# Mutating a nanobody against a four-helix bundle protein

The target was a four-helix bundle protein from Persicimonas caeni, possibly one domain of a longer chain.

Target sequence: MRYKRKYTRPHENWVIWKLAMTLCGLTYRITKQIPRDEMWGLQSQMRRAAVSIPSYIAEGAAKGTSRQLRKFLYDSRASLSELETQLKICDDIGFIHAKDIDSAYRVIDNLSPALQAFITSVEGQIKT

The site was mostly helical and brought together two stretches of the target. One included N13, V15, K18 and the loop residue W14, and the other ran from N110 to Q125. The binder was a nanobody, a single antibody domain with three binding loops, CDR1 to CDR3.

Starting nanobody: EVQLVESGGGLVQAGGSLRLSCVASGITLRYRPLAWYRQPPGNERDWVATIVLDLTLYADSVKGRFTVSRDNAKNTLYLQMNSLEPEDTATYYCWDQLKIIWGQGTLVTVSS

Modelled complex:
Amino acid sequence: MRYKRKYTRPHENWVIWKLAMTLCGLTYRITKQIPRDEMWGLQSQMRRAAVSIPSYIAEGAAKGTSRQLRKFLYDSRASLSELETQLKICDDIGFIHAKDIDSAYRVIDNLSPALQAFITSVEGQIKT
Amino acid sequence: EVQLVESGGGLVQAGGSLRLSCVASGITLRYRPLAWYRQPPGNERDWVATIVLDLTLYADSVKGRFTVSRDNAKNTLYLQMNSLEPEDTATYYCWDQLKIIWGQGTLVTVSS
């Protein structure tokens, strides 16, 4: 029997959060291909970066000011860049099949510009 | 002040088409992360489509049937809905997430 949540947070409706959650699930699935001796190395690092992307979005949404939202969206963008690099490493070394690397890049190709568009929109709201 | 006003809803036979409009005042929509949501009777709001700059994204249930677009000159967001099914029956809302502003909604009823 699943507990039904009484309310959802506003950020759960944001396209960037939805895409980040998709990328996180995909990252966990495809990093199973990483050799066991990297379980506490590259695999762990990639999963941490993947979790951080939607986590920073959620944290920024909860802070209540546009300046704090912008800060956490920057942190999310940085974690996305980190994960992109780790995917490239996995591709170059051969730890993850090319088709799965491509699947992750297809999600990133939607998430990265959406995240930048959100940052640009938030920056337009910050008054100086 | 900022207002979002949806229109274009109505009763339509299954297989039919409707175009929903969302007219904004008090803000310029061009740069905003905008979305269409729908709330079926007795259910939670479901995401339908998003437009951010030139990027469009769709829920799997509407992909290929619905098209989101924006007319910057008219400051209006559109949802073109084709091949409507009874499951598409819902109140449709447009949303500017960064202003946390929902429109009043427009009811779409698809009869079998």

Residues are numbered sequentially along each chain, without an antibody numbering scheme. All structures and outcomes here are model predictions, and experiments might show something different. Each variant was built on the best design so far, called the working design, and compared with it.

## L53K and L57A

Both mutations replaced CDR2 leucines: L53 lay against target A117, and L57 against target V15 and N110. The variant was a poorer predicted binder and was dropped. The model could not place it reliably, so its contacts were unknown. Either the added charge or the shorter side chain may have cost nonpolar packing.

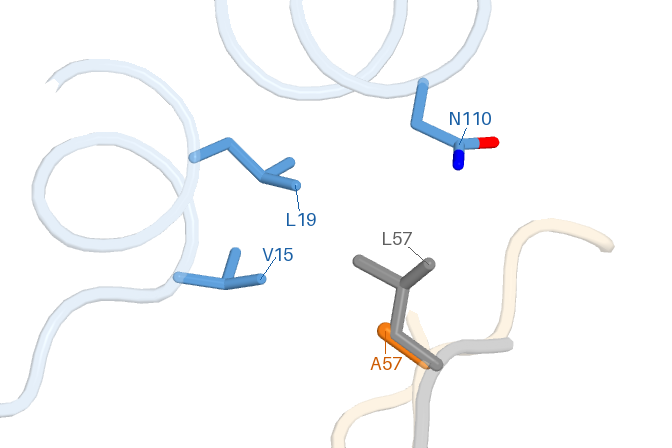
L57A overlaid on the working design's pose near target V15, L19 and N110, with the old side chain in gray, the new one in orange and target residues in blue. Each close-up shows one of several predicted models, with close polar atoms joined by dashes; the text follows the consensus of the predictions, so the two can differ.

## L55S and Q97V

L55 in CDR2 touched target A114, while Q97 in CDR3 rested against target W14 and F118. Predicted binding was greatly reduced, and the starting design stayed. No trustworthy complex emerged. Serine offers less nonpolar surface than leucine, and valine lacks glutamine's reach and polar tip, so either could have been responsible.

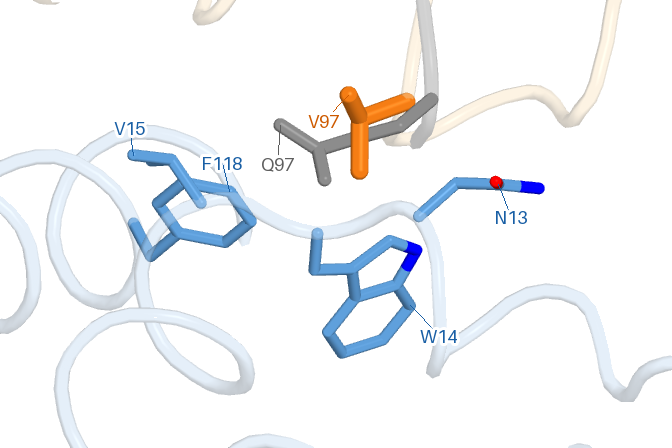
Q97V superimposed on the working design's pose, beside target N13, W14, V15 and F118.

## W95Y

The CDR3 tryptophan W95 packed against target N13 and W14. With tyrosine there, the nanobody was more likely to bind, by the model, and this became the working design. Y95 still touched N13 but no longer W14, and binder L57 lost its contact with target V15. Those losses do not explain the gain, though a smaller ring may have been easier to accommodate.

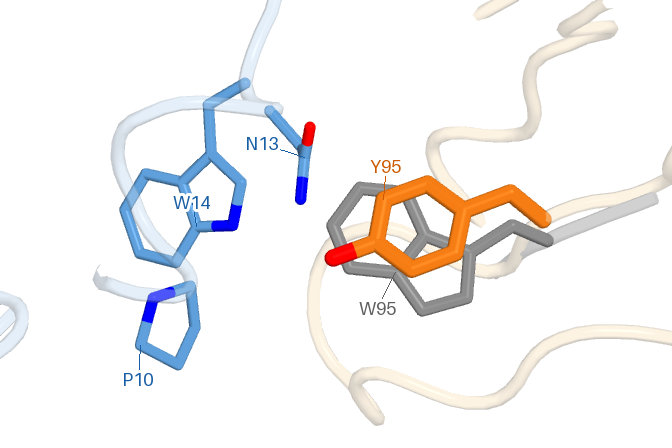
W95Y with target P10, N13 and W14.

## P33F and L98V

P33 in CDR1 and L98 in CDR3 both leaned on target F118, and L98 also reached target W14 and V122. This pair made a much poorer predicted binder and was discarded. Its position on the target was uncertain. Phenylalanine may have crowded F118, or valine may have been too short to span leucine's partners.

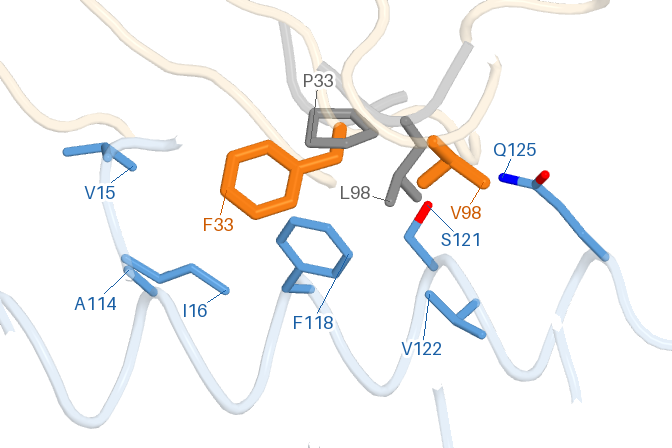
L98V and P33F among target residues including F118, S121, V122 and Q125.

## L53R and Y95W

Arginine replaced L53, which now touched target A117 and T120, and tryptophan replaced Y95, which touched target N13. Predicted binding fell sharply, so L53 and Y95 stayed. The model found no convincing arrangement. Undoing W95Y probably explained part of the drop, but its size suggested that arginine also hurt. Like the earlier lysine, it would put a charge beside the target alanine's methyl group.

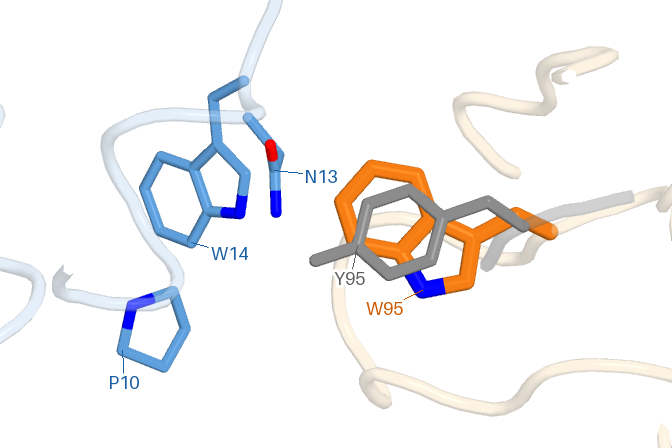
Y95W beside target P10, N13 and W14.

## L57R and Q97E

L57 sat against target N110. Q97 packed against target W14 and F118, hydrogen-bonded to W14 through its own backbone, and also bonded to the backbone of target V15. By the model, the variant was far less likely to bind, and it was set aside. There was no dependable structure to inspect. Both mutations put charges into previously neutral contacts, and their effects could not be separated.

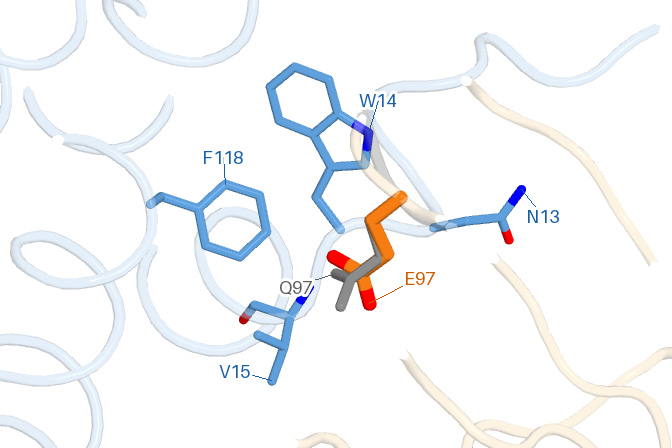
Q97E laid onto the working design's pose, with target N13, W14, V15 and F118.

## V52I and L55Y

In CDR2, V52 contacted target A117 and F118, and L55 contacted target P113 and A114. Predicted binding was essentially unchanged, and the working design was retained. Both new residues kept those partners, and Y55 added a hydrogen bond to the backbone of target N110. This patch seemed to have room for somewhat larger, mostly nonpolar side chains without rewarding them.

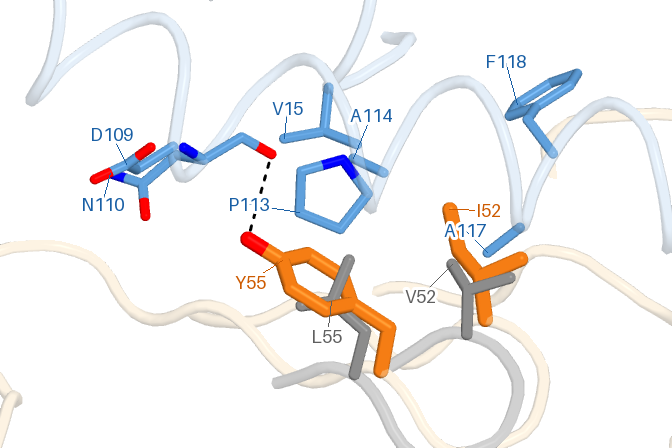
L55Y and V52I with target residues including N110, P113, A114, A117 and F118.

## Y31T and V52F

Y31 in CDR1 used its backbone to hydrogen-bond to target S121, while V52 lay against target A117 and F118. The result was a far poorer predicted binder, and neither mutation was kept. Its binding geometry was unresolved. A backbone bond need not depend on tyrosine, so crowding by phenylalanine was a plausible cause, though it was not tested alone.

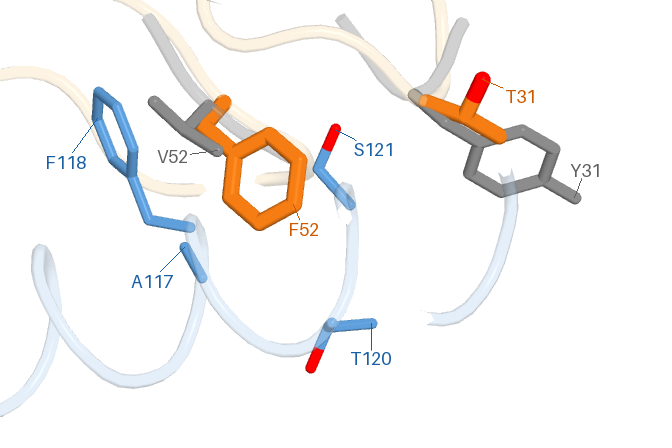
V52F and Y31T overlaid on the working design's pose, near target A117, F118, T120 and S121.

## Q97S and L98G

The CDR3 neighbors Q97 and L98 both covered target W14 and F118. Q97 also supplied its hydrogen bonds, and L98 reached target V122. Shortening both greatly reduced predicted binding, and the variant was rejected. The model could not settle on a complex. The small replacements probably left the target's aromatic rings uncovered, and glycine may have loosened the loop.

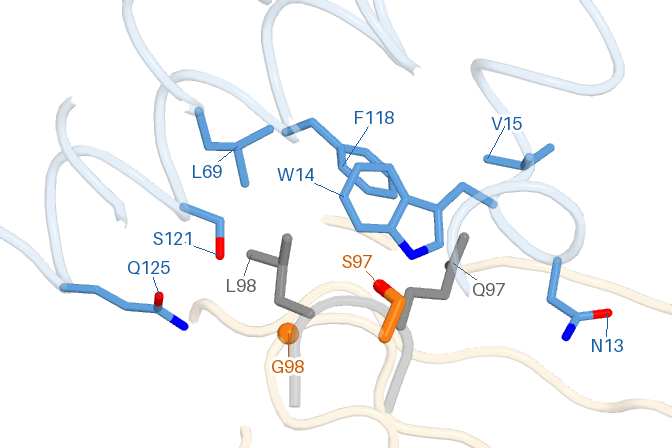
Q97S and L98G placed on the working design's pose, with target residues including W14, V15 and F118.

## Y31F and Y95D

Two tyrosines were replaced: Y31, whose backbone bonded to target S121, and Y95, which rested on target N13. The model judged this variant less likely to bind, so both tyrosines stayed. F31 preserved the backbone bond, but D95 only grazed N13. Binder Q97 gained a hydrogen bond to the N13 backbone, while binder E44 lost its salt bridge to target K4. Partly burying aspartate's charge may have been costly, although Y31F could also have contributed.

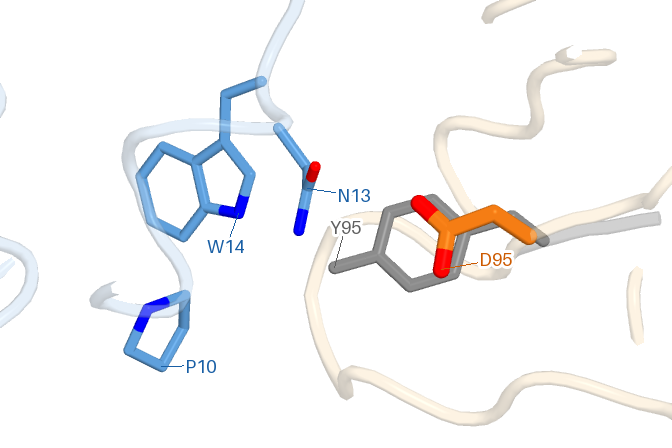
Y95D next to target P10, N13 and W14.

## Y95L and I100M

Within CDR3, Y95 touched target N13 and I100 touched target P10. Predicted binding improved, and both mutations entered the working design. L95 made only glancing contact with N13, but M100 reached both P10 and N13, and binder L57 regained target V15. Flexible methionine may have taken over packing from the lost ring. Aspartate at position 95 had been similarly detached from N13, so leucine's nonpolar character may have mattered too.

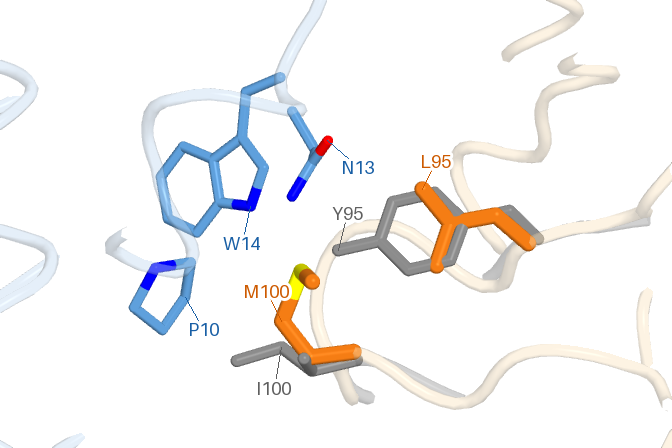
I100M and Y95L with target P10, N13 and W14.

## V52D

In the new working design, V52 packed against target A117. Aspartate made the nanobody a poorer predicted binder, and valine stayed. D52 kept that contact and added hydrogen bonds to target S121 and the backbone of target F118. However, binder L57 lost target V15, and binder L98 lost target W14. The new bonds probably could not repay the lost packing and the cost of stripping water from a charged group.

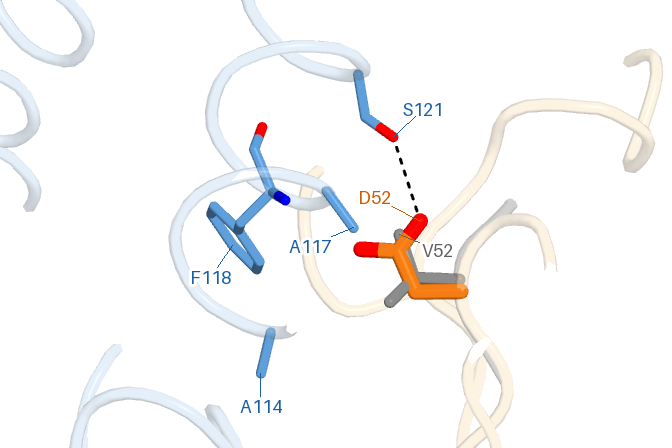
V52D beside target A114, A117, F118 and S121.

## Q97D and M100Q

Q97 packed against target W14 and F118 and hydrogen-bonded to target W14 and V15, while M100 lay against target P10 and N13. This variant was much less likely to bind, by the model, and went no further. Its contacts could not be assigned reliably. Aspartate is shorter than glutamine and its charged side chain cannot donate a hydrogen bond, which may have mattered, but M100Q could have shared the blame.

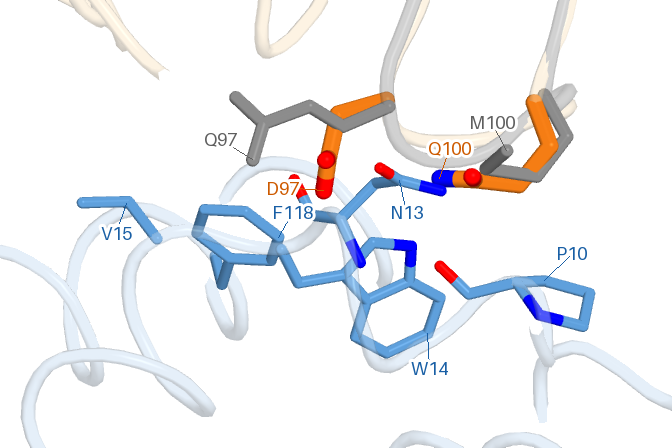
Q97D and M100Q superimposed on the working design's pose, with target P10, N13, W14, V15 and F118.

## L55P

L55 covered target P113 and A114. Proline alone caused a large drop in predicted binding, so leucine was kept. No clear docking arrangement came out of the model. Proline restricts the backbone and lacks leucine's reach, so it may have both distorted CDR2 and removed packing.

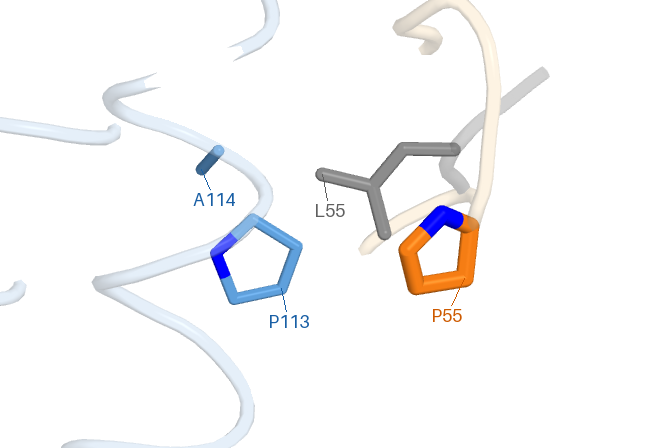
L55P laid onto the working design's pose, next to target P113 and A114.

## R32E and M100N

R32 in CDR1 only brushed target S121 and Q125, while M100 contacted target P10 and N13. The variant was a far better predicted binder and became the working design. E32 formed a hydrogen bond to Q125, and N100 kept P10 while letting go of N13. Trading a loosely engaged arginine for a defined polar contact may have helped, but neither mutation was tested alone.

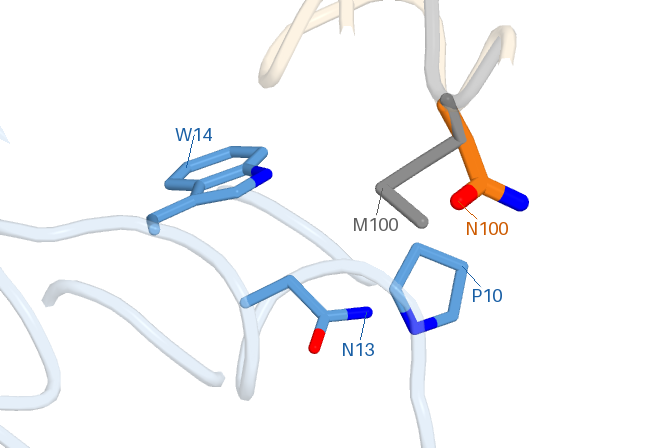
M100N with target P10, N13 and W14.

## P33V and Q97E

P33 and Q97 both touched target F118, and Q97 also held its contacts with target W14 and V15. Predicted binding stayed about level, and the mutations were not adopted. V33 still packed against F118. E97 kept the W14 packing and the hydrogen bonds but lost F118, and binder L98 lost target V122. Glutamate was therefore tolerable here, hinting that L57R drove the earlier loss with Q97E, although the surrounding sequence had since changed.

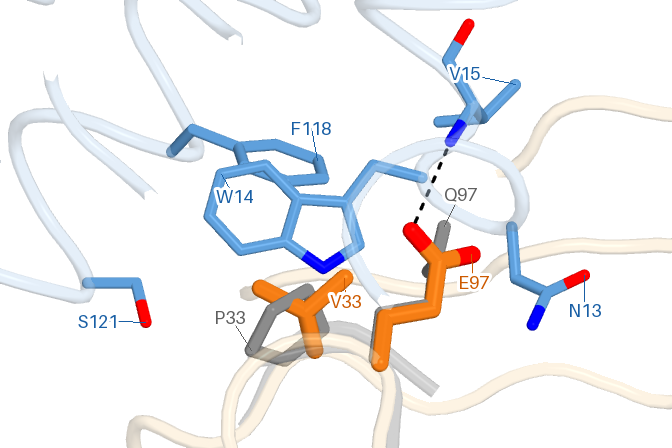
Q97E and P33V among target N13, W14, V15, F118 and S121.

## The final design

The best design came from the R32E and M100N variant. Relative to the start it carried R32E, W95L and I100N, and it was a far better predicted binder with a confidently modelled interface.

Final sequence: EVQLVESGGGLVQAGGSLRLSCVASGITLRYEPLAWYRQPPGNERDWVATIVLDLTLYADSVKGRFTVSRDNAKNTLYLQMNSLEPEDTATYYCLDQLKNIWGQGTLVTVSS

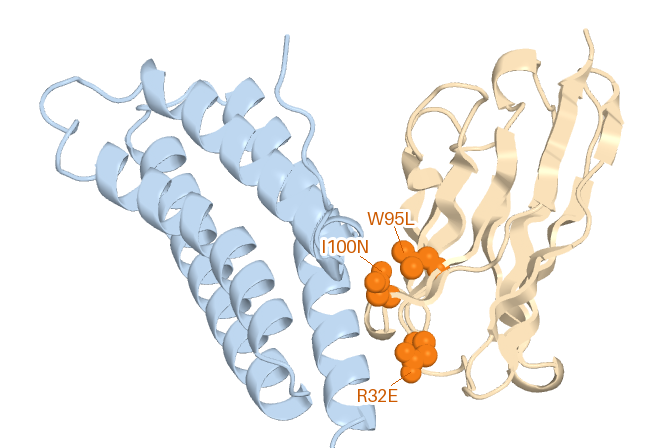
The whole final complex, with the target in pale blue, the binder in pale orange and side chains that differ from the start as orange spheres.

## What this target wants from a binder

The predictions favored nonpolar cover for the target helix from N110 to V122, supplied by binder P33, V52, L53, L55, L57 and L98. Leucine suited positions 53, 55, 57 and 98, while compact side chains suited 33 and 52. V33, I52 and Y55 were tolerated in paired mutations.

On the other stretch, binder Y37, W47, T50 and W102, none of them varied, met target N13, V15 and K18. Binder Q97 bridged the two stretches, and that position appeared to need a polar side chain of glutamine's or glutamate's length.

The predicted gains came around this core. The favored combination had an uncharged residue smaller than tryptophan at binder position 95, asparagine at 100 against target P10, and glutamate at 32 bonding to target Q125.

The predictions argued most directly against aspartate at binder position 52 and proline at 55. Paired mutations also cautioned against positive charges at 53 or 57, phenylalanine at 33 or 52, aspartate at 95, and shorter side chains at 97 or 98. Extra hydrogen bonds alone did not guarantee a better predicted binder.